# Reading a Nanobody Interface on a Winged Helix-Turn-Helix Domain

The target is the ArnR1-like winged helix-turn-helix domain-containing protein from Sulfodiicoccus acidiphilus, a member of a fold family best known for binding DNA. The site considered here poses a mixed chemical problem. Its helices offer greasy side chains, Ile26, Leu30 and Leu43, interrupted by the positive charges of Arg34 and Arg47. Beside them, a strand and a loop present Phe61 and Phe63 close to the negative Glu57 and the polar Asn60. A binder has to cover the greasy surface while giving each charge a suitable partner.

The binder is a nanobody, a single antibody domain that makes contact mostly through three loops, CDR1 to CDR3. Residues are numbered sequentially along each chain, not by an antibody scheme. Nothing here was tested at the bench: the structures and every effect on binding are computed by a model.

Target sequence: MRMLNKRELAIYLELRRKFGYLPFNIGDALSHMRPYFSPKVVLSVLRYLIKSGLVSEIDNFTFKLNDLEDYLFIDVVYPYLLRKASLRRRSQR

Starting nanobody sequence: QVQLQESGGGLVQPGGSLRLSCAASGRTIRGRPASWFRQAPGKEREFVAVALPNGLGTFYADSVQGRFTVSRDDAKNTVYLQMNSLKPEDTAVYYCAIHATKRVLDEDYYWGQGTQVTVSS

This is the structural model for those sequences.
């Protein structure tokens, strides 16, 4: 799973600022994001955030955010630390 | 099977108005997003407007915001597009599109045949 780009991160964090971790419907999300992004962009980013585990789809029109730190740990921090540990063992040999 | 029939297109002068209708049969639009797209000659099909079900709102492409109004009548299984302040740039074939599922994130659509809108002086 790749790191979020600026657009994806901005949409995630702005939705978190508005709704927290409470369920929200797509109409409210699109209305809130309207000054910044088209409906197509918001929907496309939501599909990726669900694939990444950062958003849960509650029903056909309702979503909630998941914790960003869990995402960062699983997809970024842990793989990096394992790679660093492997490299360190090889160079000390 | 599912059929969508658009009507209401035609020739209109700049600044004029048209109202498009899309009658659906074979499957209810209730609970499904209902959208309008358009395609000008030599261009890709582009999003125009969507009416979300259950009072969740209407949303528009920037190019038509404030001029077009999408609406739905679930009892009549029909979607409408009111087009005001028409410009030559609005000339296109307009397509009705109904989501194949009720899931807003799915991009599978049933498509209509299209209706021509021509804005010309």

The starting nanobody is the first working design. Each variant is compared with the working design of the moment and replaces it only if predicted to bind better.

## 1. Val104 to Phe

Variant Val104 to Phe is predicted to behave as a severely compromised binder. In the working design, Val104 of CDR3 sits against the target's Ile26, Phe61 and Phe63, while its backbone hydrogen-bonds with the backbone of Asn60. The model cannot place the new Phe reliably, so its contacts are unknown. Phe is just as greasy as Val but much larger, and a likely reason is that this spot lacks room for the ring. Val104 stays.

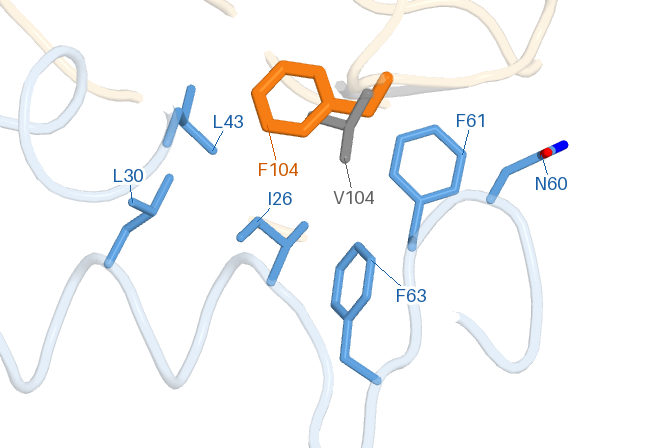
Close-up of Val104 to Phe, with the old side chain in gray, the new one in orange and target residues, including Ile26, Phe61 and Phe63, in blue. The close-ups each come from a single predicted structure, whose polar contacts are dashed; the discussion ignores those that don't recur across predictions.

## 2. Leu56 to Thr, Phe59 to Tyr and Arg103 to Asn

When these three mutations are introduced into the working design, predicted binding to the target declines sharply. Leu56 of CDR2 packs on the target's Asn25 and Phe61. Phe59, also in CDR2, covers Gly27, Leu30, Ser31, Arg34 and Pro39, and Arg103 of CDR3 forms a salt bridge with Glu57. None of the replacements settles into a dependable position. Asn carries no charge to pair with Glu57, which may contribute, but the three changes came together and the loss cannot be assigned to any one. The working design is unchanged.

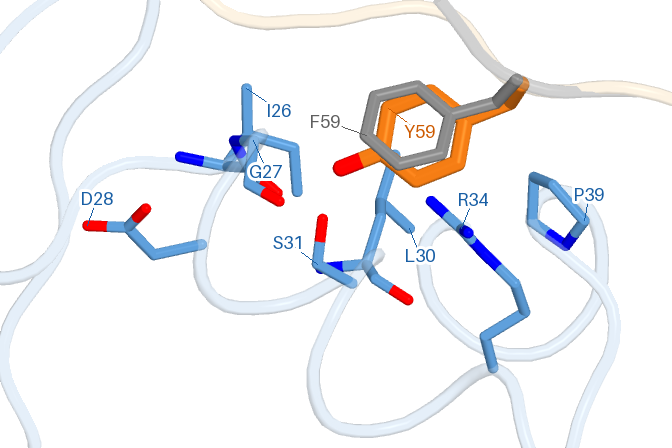
Close-up of Phe59 to Tyr, laid onto the earlier design's pose, with target residues including Leu30, Arg34 and Pro39.

## 3. Leu52 to Phe, Leu56 to Asn and Lys102 to Ser

After this trio of mutations, the binder likely binds much more loosely. Leu52 of CDR2 only grazes the target's Ile26 and Gly27, and Lys102 of CDR3 only skims Asn60 and Phe61. Leu56 has the firmer hold, on Asn25 and Phe61. The predicted positions of all three new side chains are too uncertain to interpret. Putting polar Asn where Leu met the Phe61 ring is a plausible cost, though the grouping leaves that unproven. All three original residues are kept.

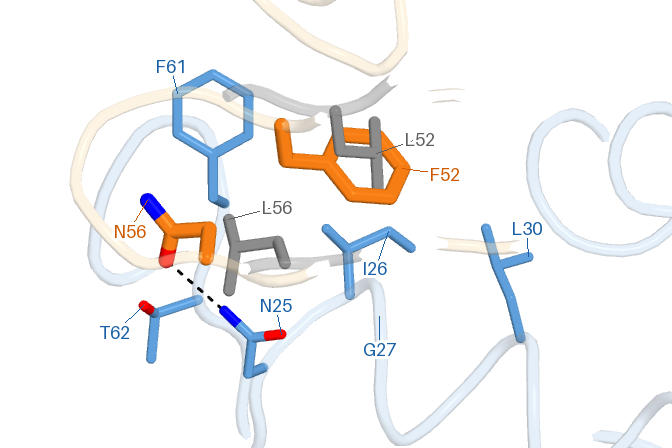
Close-up of Leu56 to Asn and Leu52 to Phe, with target residues including Asn25, Ile26, Leu30 and Phe61.

## 4. Pro53 to Gly

Binding to the target under Pro53 to Gly is predicted to be impaired. Pro53 lies in CDR2 and rests against the target's Phe61. Gly has no side chain with which to replace that contact, and the model gives no trustworthy placement for the altered residue. Losing greasy surface against an aromatic ring is the simplest explanation, and here a single mutation accounts for the whole effect. Pro53 remains in the working design.

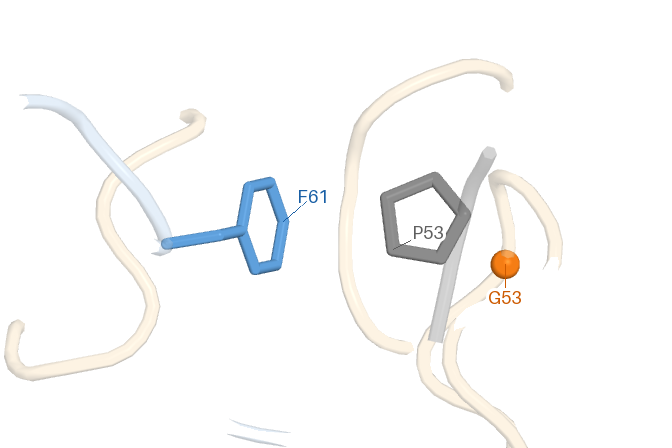
Close-up of Pro53 to Gly, with the target's Phe61.

## 5. Gly31 to Ser, Leu52 to Ile and Glu107 to Gln

Carrying these three mutations, the binder is expected to attach to the target far less firmly. Gly31 of CDR1 lightly touches the target's Phe61, and Leu52 has its slight contact with Ile26 and Gly27. Glu107 of CDR3 does more, packing on Arg47 and forming a salt bridge with it. The new contacts cannot be read with confidence. Gln is close to Glu in size but uncharged, so a lost salt bridge may be part of the problem; the variant does not separate it from the other two changes. None is carried forward.

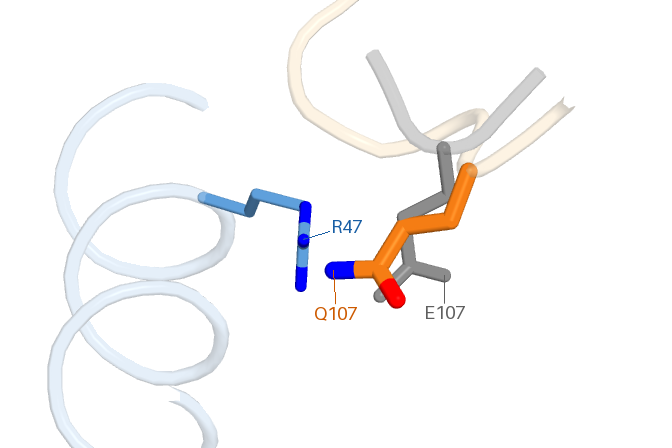
Close-up of Glu107 to Gln, laid onto the earlier design's pose, with the target's Arg47.

## 6. Leu56 to Gly, Ala100 to Lys and Glu107 to Pro

Variant Leu56 to Gly, Ala100 to Lys and Glu107 to Pro is predicted to behave as a badly compromised binder. Leu56 gives up the side chain that packed on the target's Asn25 and Phe61, and Pro at 107 cannot supply the negative charge that paired with Arg47. Ala100, in CDR3, had no lasting target contact to lose. The model leaves all three new residues poorly defined. Two established contacts are put at risk at once, so their shares of the damage cannot be divided. The working design still stands.

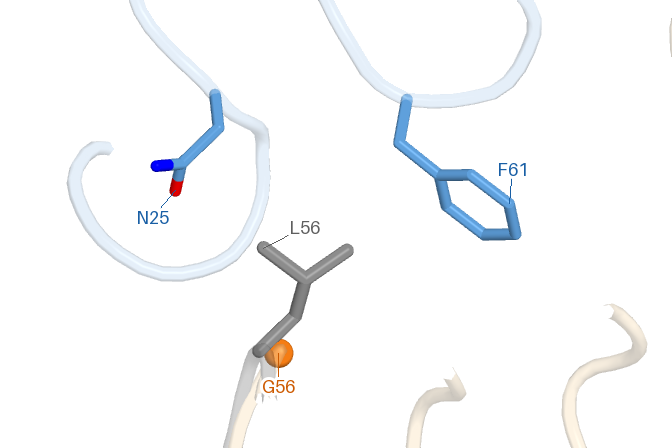
Close-up of Leu56 to Gly, laid onto the earlier design's pose, with the target's Asn25 and Phe61.

## 7. Arg30 to Ser, Leu52 to Phe and Lys102 to Gln

When this set of mutations is introduced into the working design, predicted binding to the target improves. Residue 30 of CDR1 has no steady target contact before or after, and residue 102 keeps its faint touch on Asn60 and Phe61. The visible change is at 52, where Phe now packs on the target's Ile26 and Leu30.

Elsewhere, the target's Arg34 gains three partners from the nanobody framework: a hydrogen bond from the backbone of Tyr60, a salt bridge with Asp62 and a hydrogen bond with Gln65. In exchange, Phe59 no longer packs on Gly27, and Glu107 keeps its salt bridge with Arg47 but not its packing. The larger greasy surface of Phe52 offers a reasonable explanation, but the three mutations are not separated. All three enter the working design.

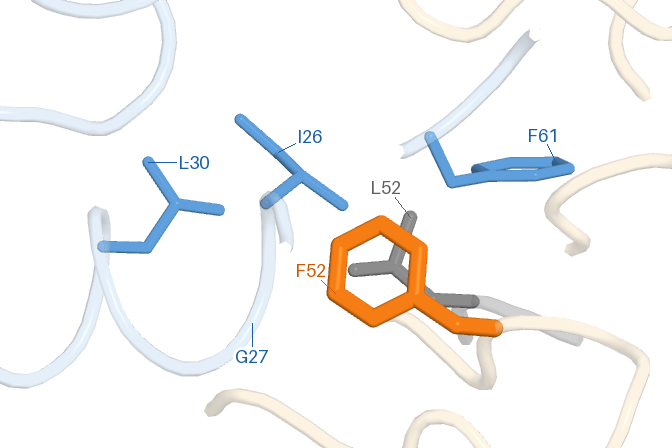
Close-up of Leu52 to Phe, with the target's Ile26, Gly27, Leu30 and Phe61.

## 8. Leu56 to Ser, Ala100 to Lys and Val104 to Leu

After these three mutations, the binder likely binds much more loosely. Leu56 still packs on the target's Asn25 and Phe61, and Val104 holds its place against Ile26, Phe61 and Phe63. Ala100 remains without a steady contact. No replacement has a predicted position firm enough to analyze. Small, polar Ser is a poor chemical substitute for Leu beside Phe61, which may matter, but Leu at 104 or Lys at 100 could equally be at fault. The three are dropped.

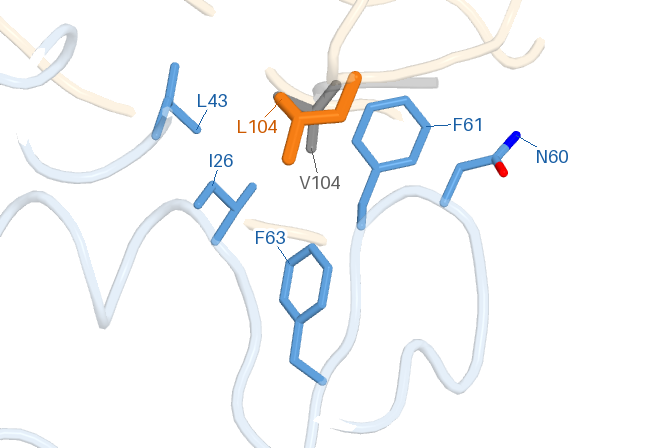
Close-up of Val104 to Leu, with target residues including Ile26, Asn60, Phe61 and Phe63.

## 9. Pro53 to Arg

Binding to the target under Pro53 to Arg is predicted to be strongly impaired. Pro53 again supplies a compact, greasy surface against the target's Phe61. Arg is long and positively charged, and the model finds no clear resting place for it. A likely reason is that a charged side chain is a poor replacement for Pro against this aromatic neighbor. Pro53 is retained.

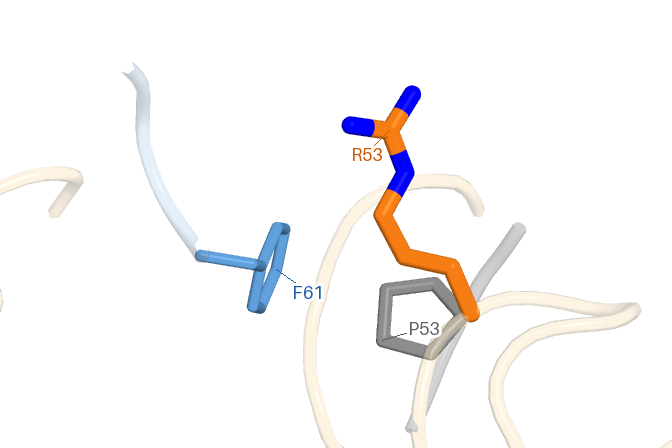
Close-up of Pro53 to Arg, laid onto the earlier design's pose, with the target's Phe61.

## 10. Phe59 to Tyr

Carrying Phe59 to Tyr, the binder is expected to attach to the target more firmly. Phe59 packs on the target's Leu30, Ser31, Arg34 and Pro39. Tyr keeps the contacts with Leu30, Arg34 and Pro39 and adds a hydrogen bond to Arg34, while the packing on Ser31 disappears. The binder's own Phe47 also lets go of Pro39. Tyr retains an aromatic ring and adds a polar hydroxyl, which suits a patch that is part greasy and part charged. This mutation joins the working design.

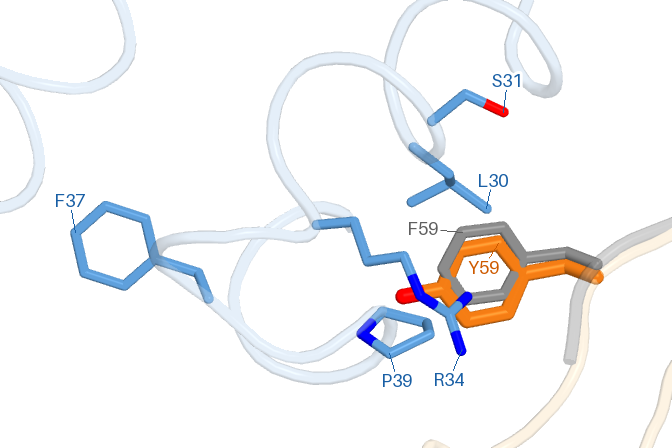
Close-up of Phe59 to Tyr, with target residues including Leu30, Ser31, Arg34 and Pro39.

## 11. Asp106 to Ser

Variant Asp106 to Ser is predicted to behave as a compromised binder. Asp106 of CDR3 has no steady contact with the target, whereas Ser106 lightly brushes Arg47, and the binder's Phe47 returns to Pro39. On contacts alone, little seems to be lost, so they do not explain the result. Asp106 stays, on the strength of the prediction rather than a clear mechanism.

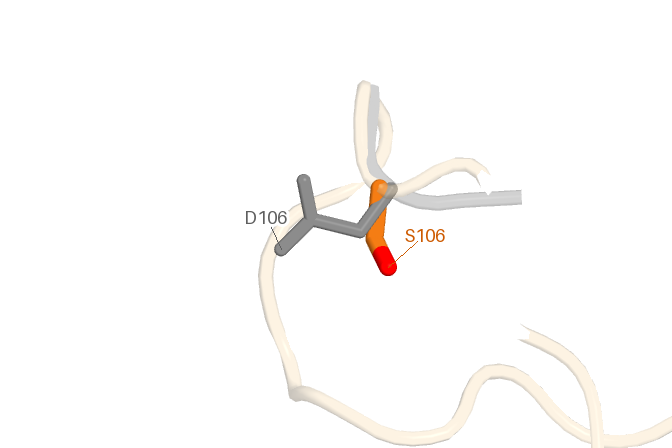
Close-up of Asp106 to Ser, where no target residue is close enough to be drawn.

## 12. Arg103 to Gly

When Arg103 to Gly is introduced into the working design, predicted binding to the target declines sharply. Arg103 both packs on the target's Glu57 and forms a salt bridge with it. Gly has neither the charge nor the side chain to do either, and its own position is modelled without confidence. Loss of that charge pair is the probable cause. Arg103 is kept.

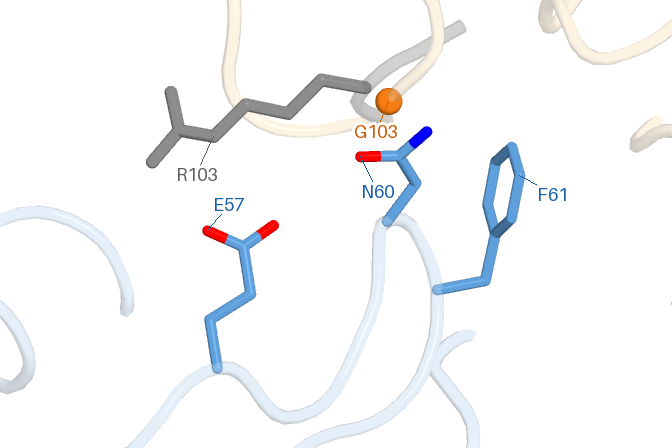
Close-up of Arg103 to Gly, with the target's Glu57, Asn60 and Phe61.

## 13. Phe52 to Val

After Phe52 to Val, the binder likely binds much more loosely. Phe52 lies across the target's Ile26 and Leu30. Val is also greasy but considerably smaller, and the prediction does not fix where it goes. Reduced coverage of the two aliphatic side chains would fit the decline. Phe52 remains.

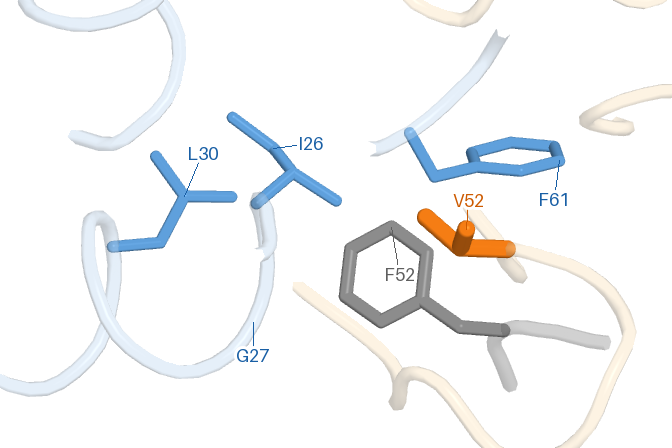
Close-up of Phe52 to Val, with the target's Ile26, Gly27, Leu30 and Phe61.

## 14. Phe52 to His

Binding to the target under Phe52 to His is predicted to be strongly impaired. His preserves an aromatic ring at the position facing Ile26 and Leu30, but a smaller and more polar one. Its modelled placement is again unreliable. The result suggests that being aromatic is not enough here and that greasy character matters too. The working design keeps Phe52.

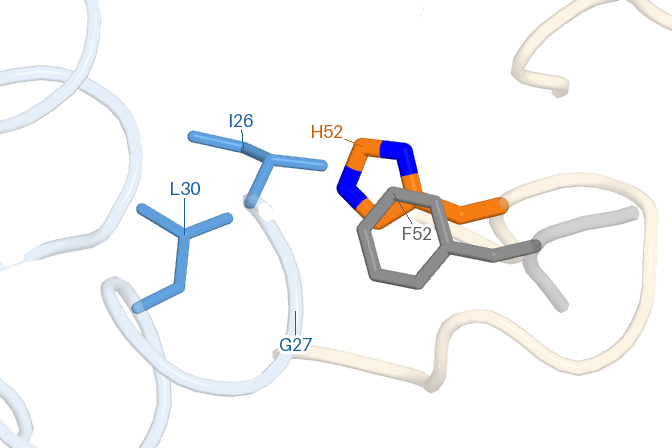
Close-up of Phe52 to His, with the target's Ile26, Gly27 and Leu30.

## 15. Leu56 to Ile

Carrying Leu56 to Ile, the binder is expected to attach to the target more firmly. Leu56 packs on the target's Asn25 and Phe61; Ile56 keeps Phe61 but gives up Asn25. The two side chains match in size and greasiness and differ in branching, so Ile may simply fit Phe61 better. The contact list, which shows only a loss, does not establish this. Ile56 is carried forward.

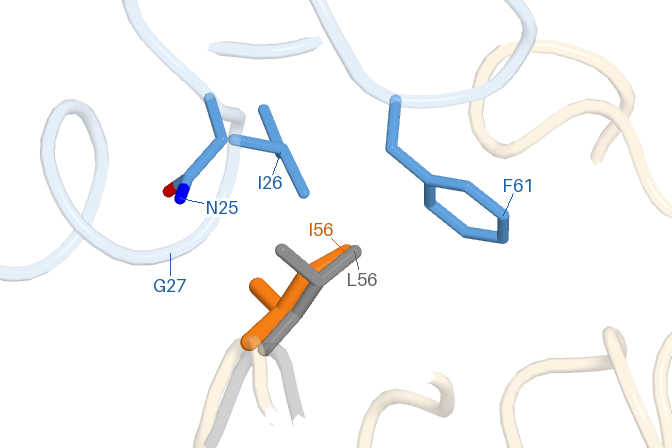
Close-up of Leu56 to Ile, with the target's Asn25, Ile26, Gly27 and Phe61.

## 16. Arg103 to Asn

Variant Arg103 to Asn is predicted to behave as a severely compromised binder. Where Arg103 packs on and pairs with the target's Glu57, Asn103 makes only marginal contact with Glu57 and Asn60. Asn is polar but shorter and uncharged, so it probably cannot make up for the missing salt bridge. Arg103 is retained.

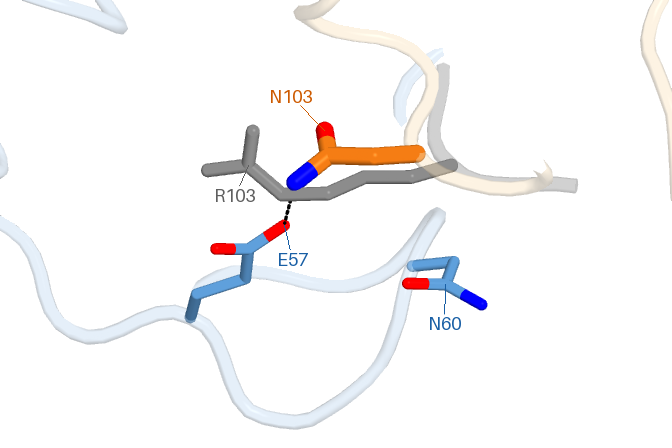
Close-up of Arg103 to Asn, with the target's Glu57 and Asn60.

## 17. Arg103 to Glu

When Arg103 to Glu is introduced into the working design, predicted binding to the target declines sharply. The mutation reverses the charge facing the target's Glu57, replacing an attractive pair with two negative groups. Repulsion between them is the likely reason, although the model does not locate Glu103 securely. Arg103 stays in place.

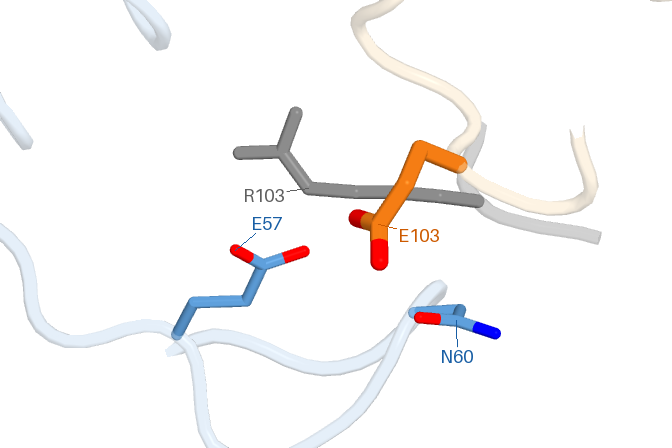
Close-up of Arg103 to Glu, with the target's Glu57 and Asn60.

## 18. Phe52 to Gly

After Phe52 to Gly, the binder likely binds much more loosely. Gly removes the whole side chain that covered the target's Ile26 and Leu30, and the model has no firm position for what remains. Loss of greasy contact is the natural inference. Phe52 is kept.

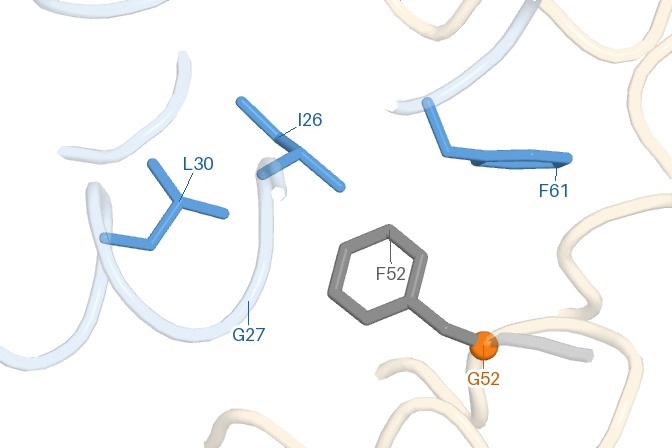
Close-up of Phe52 to Gly, laid onto the earlier design's pose, with the target's Ile26, Gly27, Leu30 and Phe61.

## The final design

The best design overall is the working design that emerged from Leu56 to Ile. It differs from the start by Arg30 to Ser, Leu52 to Phe, Leu56 to Ile, Phe59 to Tyr and Lys102 to Gln. It is predicted to bind far better than the starting nanobody, with moderate confidence in the modelled interface.

Final nanobody sequence: QVQLQESGGGLVQPGGSLRLSCAASGRTISGRPASWFRQAPGKEREFVAVAFPNGIGTYYADSVQGRFTVSRDDAKNTVYLQMNSLKPEDTAVYYCAIHATQRVLDEDYYWGQGTQVTVSS

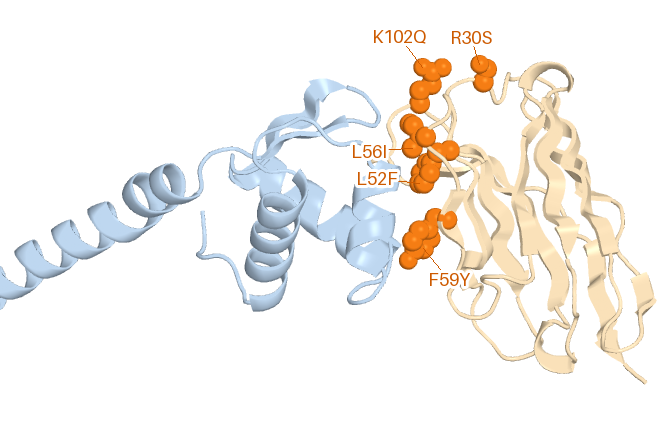
The whole final complex, with the target in pale blue, the binder in pale orange and the side chains that differ from the start as orange spheres.

## What this target wants from a binder

The predictions favor a large, greasy aromatic at binder position 52, over the target's Ile26 and Leu30. Once Phe is there, Val, His and Gly are each far worse. Phe itself arrived with two other mutations, and an earlier group containing it did poorly, so it is not sufficient alone.

Around the target's Phe61, they favor compact, greasy residues: Pro at 53, Ile at 56 and Val at 104. Gly and especially Arg are unfavorable at 53, as is Phe at 104. Polar residues or Gly at 56, and Leu at 104, appear only in unsuccessful groups, so the case against them is weaker.

Charges need matching partners. Arg103 opposite Glu57 is the clearest case, since Gly, Asn and Glu each fail there alone. Glu107 plausibly does the same for Arg47, but its replacements were never tested singly. For Arg34, Tyr59 combines ring packing with a hydrogen bond, and framework residues Tyr60, Asp62 and Gln65 add support.

Asp106 is best left alone, though the contacts do not say why. Pro33, against Phe61, and Leu105, against Leu43, Arg47 and Phe63, also belong to the predicted interface, but neither was varied, so how much change they tolerate remains open.